The target was a META domain-containing protein from Micrococcales, possibly a single domain of it. The site combined one face of a helix with the neighbouring strands and loops, and the binder was a nanobody (VHH).

Target sequence: MHRRRSLLVIPATLSIGLASCASPAEPDWDTAQAQADAFIETAATSESSLGAGTWRATQSEEVPFDGVTLSYPAEARIEGISVACFGGGEASFGAMVRAESSWSGIDPFTLTCDSQPRTVPLAAPLEQISAIRLSGGVEDSAGAVIAAAVTGATE

Starting nanobody: EVQVVESGGGLVQPGGSLRLSCAASGFTSNSGIVVVGWYRQAPGNQHERVAIILSSGTTEYPDSVKGRFTISRDNAKNTGYLQMNSLKSEDTAVYYCATLISPNDYQKDFYWGQGTQVTVSS

This is the structural model for those sequences.
């Protein structure tokens, strides 16, 4: 049975608590998500829509979501991909397409998360596509919301 | 896993009616279905969107079905519907439901069903 005194060398408490200044700033998730939702709902009204999606990109390795996958049972001809990023900072965007049971990638595309839509450069329409994986992430910010929309025709 | 399943297709005489259903499952979120669209494809043709209903409740139809087709949704059942009236032989097609779904708090995805056949025999 004892007592102490303690003084503290405030050892751990003092030093550890203040060292937490390294965290990146969080985006306004509610605003960024609402903007992304409006983007994909507007895109869904296009008669040439082949689908759309949003995802929250973070630096956390424990969150397994870094994109969405759209599947086309009747196969598709993809003529365009539009992408936007919300919440500030920068993100990367990439896509992989499946044709004849093989996946191939589209060149990576850097985004500014400024809410402005960007067209992904395609050399030509993508033919006989059975699926597309839309993905992207952040490196220097705490996160962003990424939205992408695909246009074209089936068959 | 999220699933979207159409039902209600079949054979009907010209002038008849069918009601298609689009049931979504495999998620627990309060966000569920966000957008429902109905598409159709006849052999040799491209997909045609025949109805869409947005999260706001706003609906859109092409002229080919306007006044005959009505899209609706029941959020409590995570189900979309297409009421098709005054059916014509040109309405013969496979009908696909496509839904924008929020399966969790981190993403929203667009899911296509496998289709349901509607045949209007003249």
């Amino acid at each position: 049975m004892h007592r102490r005194r303690s003084l503290l060398v405030i050892p751990a408490t003092l030093s550890i608590g203040l060292a937490s200044c390294a965290s990146p700033a969080e985006p306004d998730w509610d605003t960024a998500q609402a903007q992304a939702d409006a983007f994909i709902e507007t895109a869904a009204t296009s008669e040439s829509s082949l689908g759309a999606g949003t995802w929250r990109a973070t630096q956390s390795e424990e969150v397994p979501f870094d994109g969405v996958t759209l599947s086309y049972p009747a196969e598709a001809r993809i003529e365009g991909i539009s992408v936007a990023c919300f919440g500030g900072g920068e993100a990367s965007f990439g896509a992989m397409v499946r044709a004849e049971s093989s996946w191939s990638g589209i060149d990576p595309f850097t985004l500014t998360c400024d809410s402005q839509p960007r067209t992904v450069p395609l050399a030509a329409p993508l033919e006989q596509i059975s699926a597309i994986r839309l993905s992207g992430g952040v490196e220097d910010s705490a996160g962003a919301v990424i939205a992408a929309a695909v246009t074209g025709a089936t068959e | 896993e999220v699933q979207v399943v159409e039902s209600g297709g079949g054979l009907v005489q010209p002038g008849g009616s069918l009601r298609l259903s689009c049931a979504a499952s495999g998620f627990t979120s309060n966000s569920g279905i966000v957008v429902v669209g109905w598409y159709r494809q006849a052999p040799g043709n491209q997909h045609e969107r025949v109805a869409i209903i947005l999260s706001s409740g706003t609906t859109e139809y092409p002229d080919s079905v306007k006044g005959r087709f009505t899209i609706s949704r029941d959020n409590a059942k995570n189900t979309g519907y297409l009421q098709m009236n005054s059916l014509k032989s040109e309405d013969t097609a496979v009908y696909y439901c496509a839904t924008l779904i929020s399966p969790n708090d981190y993403q929203k995805d667009f899911y296509w069903g496998q289709g349901t056949q509607v045949t209007v025999s003249s």

Numbering runs sequentially along each chain, not by an antibody scheme. At the start, the binder's CDR3 paired backbone to backbone with the target strand spanning Ala52 to Arg56, while CDR2 rested against the target helix around Glu41 and Thr45. All structures and binding outcomes here were computed predictions, not measurements. Each variant was made from the template, meaning the best design so far, and compared with it.

## Variant 1: Y106R

Binder Tyr106, in CDR3, made a backbone hydrogen bond with target Arg56 and leaned on target Phe65. The binder with Y106R was predicted to bind far less avidly than the template. No reliable complex emerged, so the contacts could not explain the drop, and the starting design remained the template.

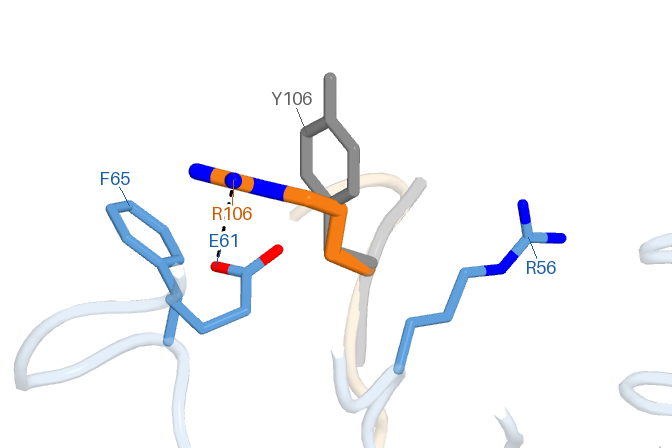
Y106R near target Arg56, Glu61 and Phe65, with the old side chain gray, the new one orange and target residues blue. The close-ups each come from a single predicted structure, whose polar contacts are dashed; the discussion ignores those that don't recur across predictions.

## Variant 2: Q107Y

Binder Gln107 lay against target Trp55 and Phe65. With Q107Y, predicted target engagement was sharply reduced, and the mutation was dropped. The model could not place the binder with confidence, perhaps because a rigid ring fitted poorly where the slimmer glutamine had been.

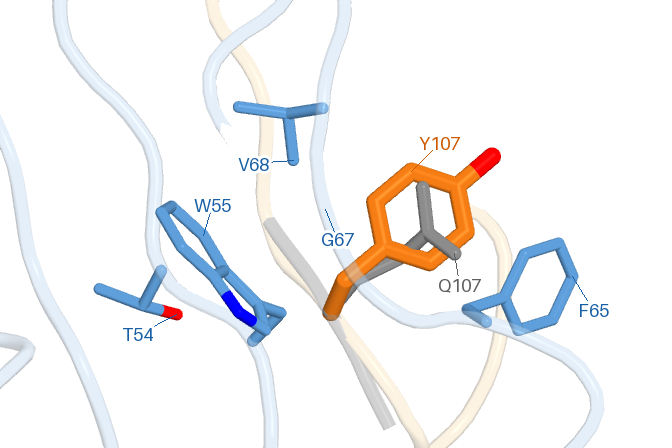
Q107Y among target Trp55, Phe65, Gly67 and Val68.

## Variant 3: K108R

Binder Lys108 formed a salt bridge with target Asp37 and a backbone hydrogen bond with target Thr54. Our model estimated that K108R diminished binding, so lysine stayed. The variant's placement was uncertain, but since arginine keeps the positive charge, side-chain shape probably mattered too.

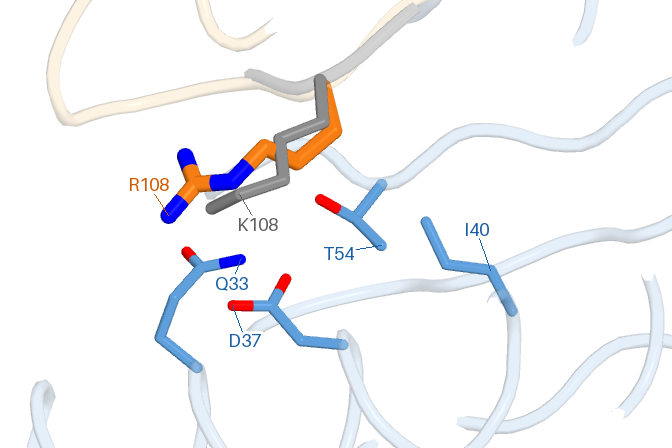
K108R beside target Gln33, Asp37, Ile40 and Thr54.

## Variant 4: V35I, E60L and Y106R

Binder Val35 in CDR1 touched target Glu41, binder Glu60 in CDR2 grazed target Thr45, and binder Tyr106 met target Arg56 and Phe65. According to the prediction, the variant combining V35I, E60L and Y106R bound better than the template, and all three mutations were carried forward.

Ile35 still touched Glu41, and Leu60 settled against Thr45. Arg106 kept the tyrosine's contacts, packed against Arg56 and formed a salt bridge with target Glu61. Next door, binder Gln107 left target Trp55 and hydrogen bonded to the backbone of target Pro64 and Gly67.

Replacing a carboxylate with leucine beside an acidic helix plausibly helped, but no single mutation could be credited. Y106R alone had fared very badly, so its effect apparently depended on context.

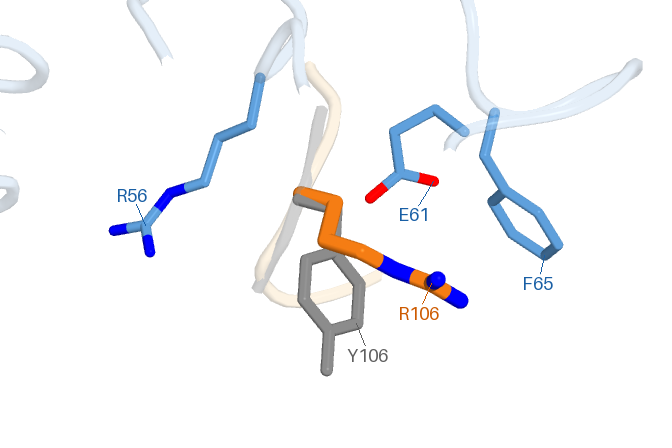
The Y106R mutation of this variant, with target Arg56, Glu61 and Phe65.

## Variant 5: L54Y, D105G and D109P

Binder Leu54 rested on target Glu41 and Thr45, binder Asp105 brushed target Arg56, and binder Asp109 contacted target Val68. With L54Y, D105G and D109P, the binder was expected to bind much less avidly, and the template stood. There was no trustworthy bound structure. Proline and glycine may have disturbed the strand-like CDR3, or tyrosine may have crowded the helix, but these effects could not be separated.

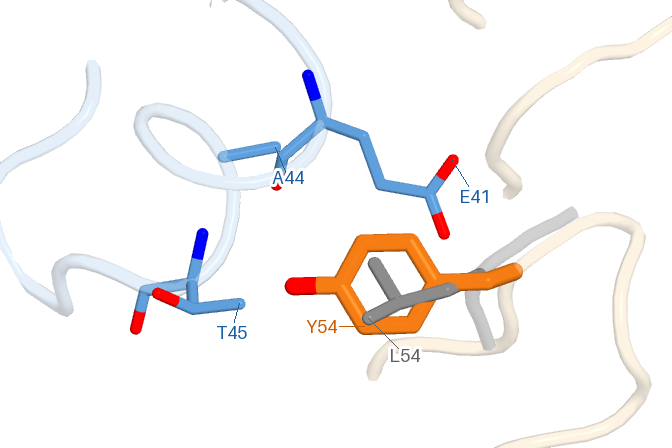
L54Y near target Glu41, Ala44 and Thr45, with the variant laid onto the template's pose.

## Variant 6: K108R

In the updated template, binder Lys108 still engaged target Asp37 and Thr54. K108R reduced predicted engagement here too and was not kept. This time the contacts were visible: arginine retained the salt bridge and backbone bond, and packed against target Gln33, Ile40 and Thr54 instead of Asp37. They offered no clear reason for the loss, a reminder that touching more residues need not improve a design.

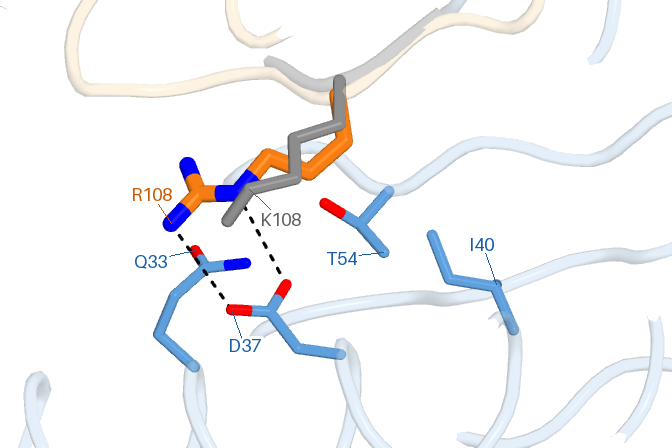
K108R on the updated template, with target Gln33, Asp37, Ile40 and Thr54.

## Variant 7: Q107N

Binder Gln107 now reached the backbone of target Pro64 and Gly67 while lying against Phe65. Our model estimated that Q107N greatly diminished binding, and glutamine stayed. No convincing complex formed. Asparagine has the same amide on an arm one carbon shorter, so together with Q107Y this suggested that the position needed both reach and a slender shape.

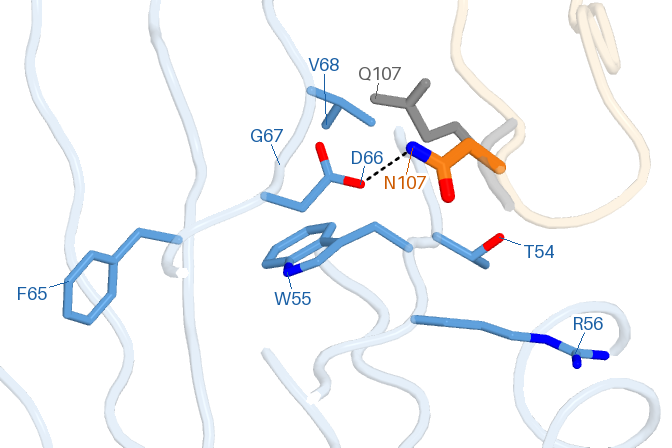
Q107N surrounded by target Trp55, Phe65, Asp66 and Gly67.

## Variant 8: F110E

Binder Phe110 covered target Gly51 and Ala52 and paired with the Ala52 backbone. According to the prediction, the F110E variant bound far worse than the template and was discarded. Its binding mode was unresolved. Such small target residues leave a flat surface that suits an aromatic ring, and burying a carboxylate there would probably be costly.

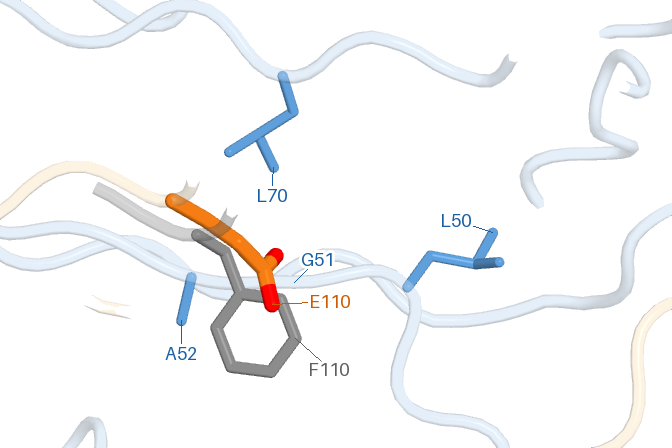
F110E next to target Leu50, Gly51, Ala52 and Leu70.

## Variant 9: V34Q

Binder Val34, in CDR1, had no consistent contact with the target. The binder with V34Q was predicted to bind far more avidly, and it became the template.

Gln34 made no consistent contact either. Elsewhere, binder Ser56 gained a backbone hydrogen bond to target Glu41, and framework Trp112 met target Pro73. Binder Ile35, Leu54 and Lys108 lost packing against target Glu41, Thr45 and Asp37, respectively, although the Lys108 salt bridge survived. The benefit was presumably indirect, perhaps a shift in how the loops sat, and the contacts did not explain its size.

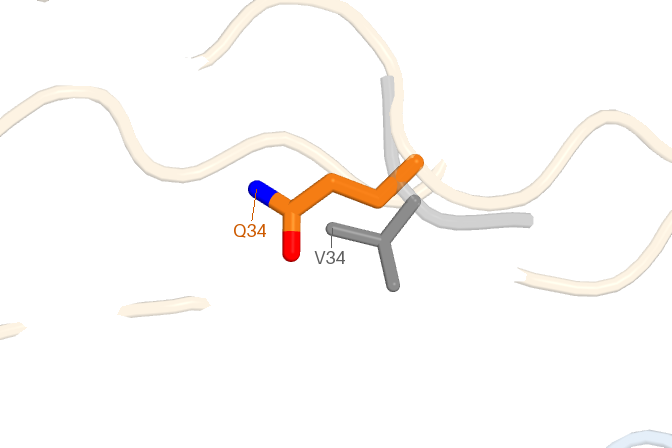
V34Q, with no target residue close enough to be drawn.

## Variant 10: D105Q

Binder Asp105 made only glancing contact with target Arg56. With D105Q, predicted engagement was comparable to that of the template, which was retained. Gln105 was just as peripheral. Binder Arg106 lost its contacts with target Glu61 and Phe65, while binder Gln107 traded its bond to target Pro64 for packing on Trp55 and Val68. These shifts may have cancelled out, and the charge at position 105 seemed dispensable.

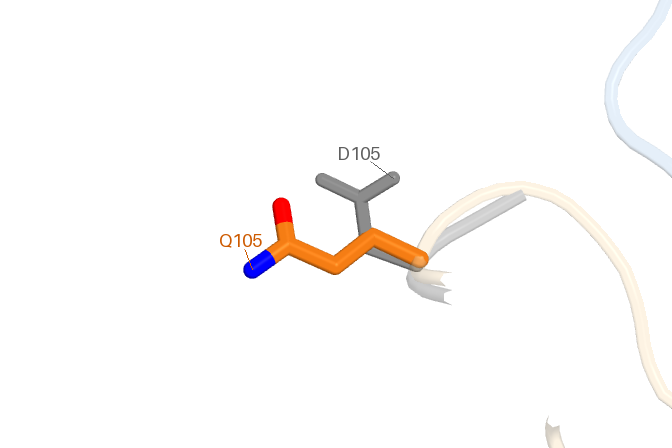
D105Q, with no target residue within drawing range.

## Variant 11: D105W, K108S and F110M

Binder Asp105 skimmed target Arg56, binder Lys108 held target Asp37 and Thr54, and binder Phe110 lay over target Gly51 and Ala52. Our model estimated that D105W, K108S and F110M together severely diminished binding, and none was kept. It found no dependable docking arrangement. Losing both the salt bridge and the phenyl ring was a likely cause, though the bulky tryptophan could also have contributed.

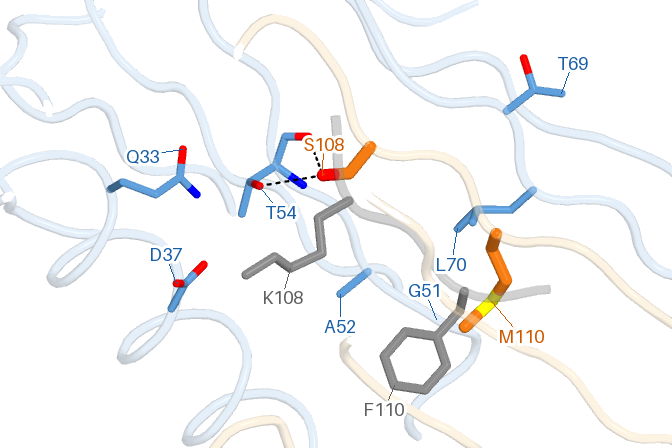
K108S and F110M with target Asp37, Gly51, Ala52 and Thr54.

## Variant 12: K108Y

Binder Lys108, the partner of target Asp37 and Thr54, was next changed to tyrosine alone. According to the prediction, the K108Y variant bound far worse, leaving the template unchanged. The complex could not be modelled confidently. Tyrosine cannot form the salt bridge, which may be why it cost more than arginine had.

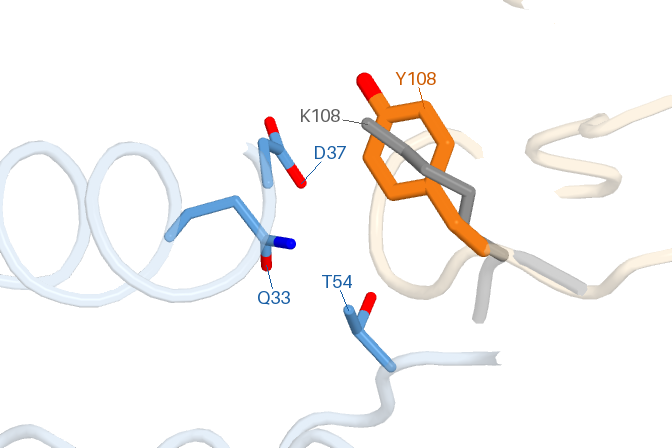
K108Y facing target Gln33, Asp37 and Thr54.

## Variant 13: D109Y

Binder Asp109 touched only target Val68. The binder with D109Y was expected to bind more avidly, and it took over as the template. Tyr109 stretched across target Val68, Thr69 and Leu70, a largely nonpolar patch that probably suited a ring better than a short, charged side chain. Framework Tyr39 also gained a hydrogen bond to the backbone of target Ser49, while binder Leu54 lost contact with target Glu41.

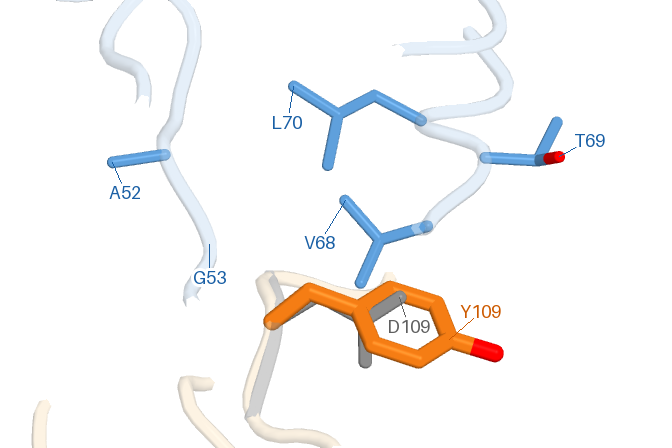
D109Y alongside target Val68, Thr69 and Leu70.

## Variant 14: T58S

Binder Thr58, in CDR2, had no lasting contact with the target. T58S left predicted engagement about level with the template and was not adopted. Serine stayed off the interface as well, so the missing methyl group probably mattered little.

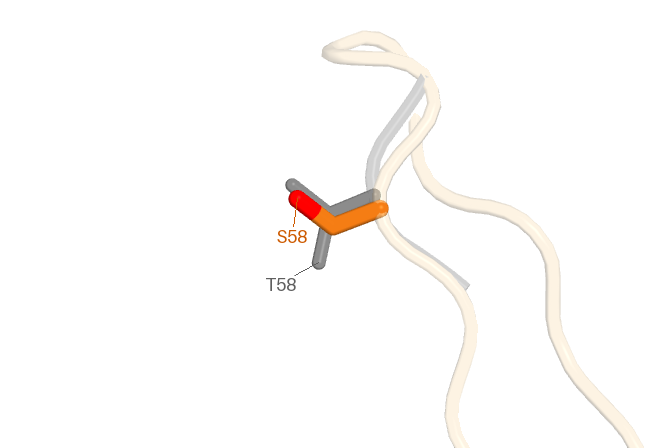
T58S, with no target residue near enough to show.

## Variant 15: S55M

Binder Ser55 hydrogen bonded to target Glu41 through both its backbone and its hydroxyl. Our model estimated that S55M did not appreciably change binding, so serine stayed. Met55 kept the backbone bond and lay against target Asp37 and Glu41. Binder Leu54, Gln107 and Phe110 picked up target Glu41, Val68 and Ala44, respectively, while binder Tyr39 lost its bond to target Ser49. Added packing may have offset the lost hydrogen bonds.

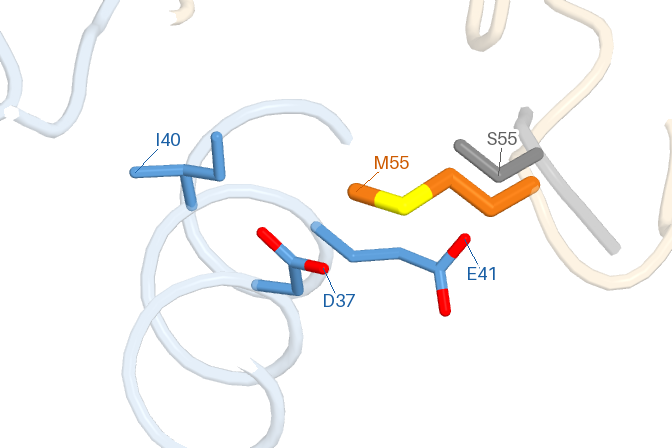
S55M against target Asp37, Ile40 and Glu41.

## Variant 16: L60I, R106Y and Y109D

Binder Leu60 sat on target Thr45, binder Arg106 met target Arg56 and Phe65, and binder Tyr109 spanned target Val68 to Leu70. This variant combined L60I with two reversions, R106Y and Y109D. According to the prediction, it bound worse than the template and was set aside.

Ile60 still touched Thr45, and Tyr106 kept the arginine's contacts while adding target Val63, but Asp109 reached only Val68. Binder Tyr39 and Gln107 lost their hydrogen bonds to the target backbone, although binder Leu54 and Gln107 gained some packing. Losing Tyr109 was a plausible contributor, given variant 13, but its share was not isolated.

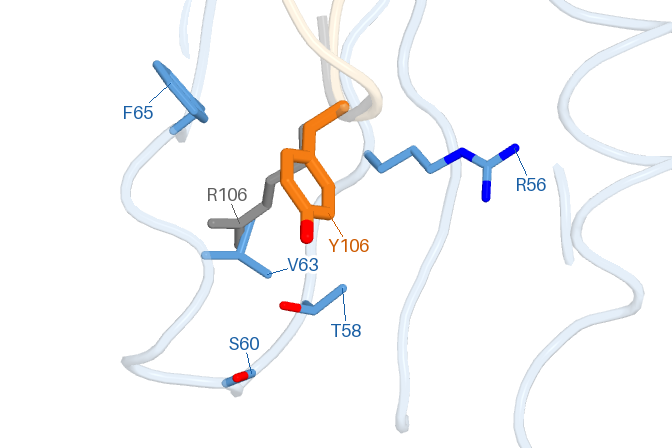
R106Y near target Arg56, Val63 and Phe65.

## Variant 17: Y109L

Binder Tyr109 covered target Val68, Thr69 and Leu70. The binder with Y109L was predicted to bind far less avidly, and tyrosine stayed.

Leu109 touched only Val68. Framework Tyr39 switched from target Ser49 to Ala44, and framework Arg49 lost its bonds to the backbone of target Ala44 and Ser46. New contacts joined binder Ile35 to target Glu41 and binder Gln41 to target Thr154. Since neither leucine nor aspartate spanned the patch, tyrosine's reach and flat shape probably mattered more than hydrophobicity alone.

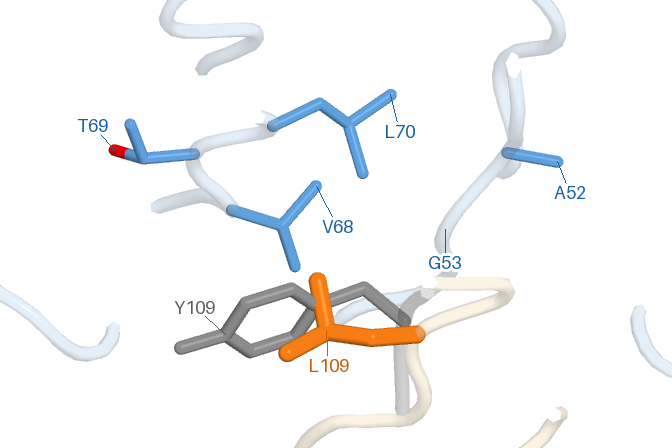
Y109L beside target Val68, Thr69 and Leu70.

## The final design and its lessons

The best design was variant 13, carrying V34Q, V35I, E60L, Y106R and D109Y. It was predicted to bind far better than the starting nanobody, with a confidently modelled interface.

Final nanobody: EVQVVESGGGLVQPGGSLRLSCAASGFTSNSGIQIVGWYRQAPGNQHERVAIILSSGTTLYPDSVKGRFTISRDNAKNTGYLQMNSLKSEDTAVYYCATLISPNDRQKYFYWGQGTQVTVSS

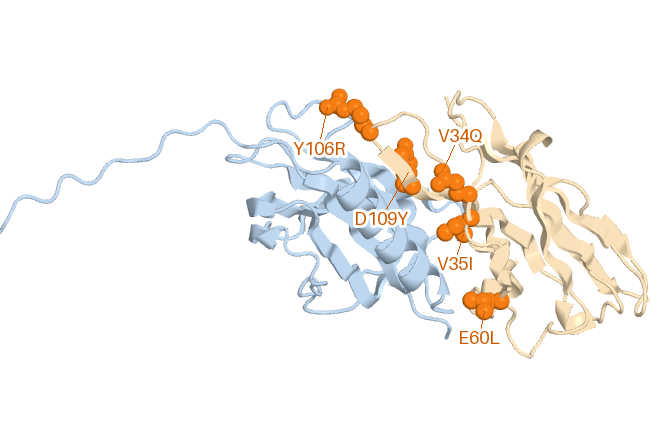
The final complex, with the target pale blue, the binder pale orange and side chains that differ from the start as orange spheres.

The predictions favored a CDR3 that paired with the target strand, using the backbone of binder positions 106, 108 and 110 against target Arg56, Thr54 and Ala52. The preferred binder side chains were glutamine at 107 to reach the target backbone at Pro64 and Gly67, lysine at 108 for target Asp37, tyrosine at 109 across target Val68 to Leu70, and phenylalanine at 110 over target Gly51 and Ala52.

Against the helix, the favored design placed nonpolar binder Ile52, Leu54 and Leu60 on target Ala44 and Thr45, with backbone bonds from binder positions 55 and 56 to target Glu41. Framework Tyr39, Arg49, Tyr96 and Trp112 widened the interface. Binder Gln34 helped without steady contact, Ile35, Leu60 and Arg106 were supported only as a set, and positions 55, 58 and 105 tolerated the single mutations tried.

The predictions argued against shortening or enlarging binder Gln107, replacing Lys108 even with arginine, putting a smaller side chain at 109, or introducing a negative charge at 110.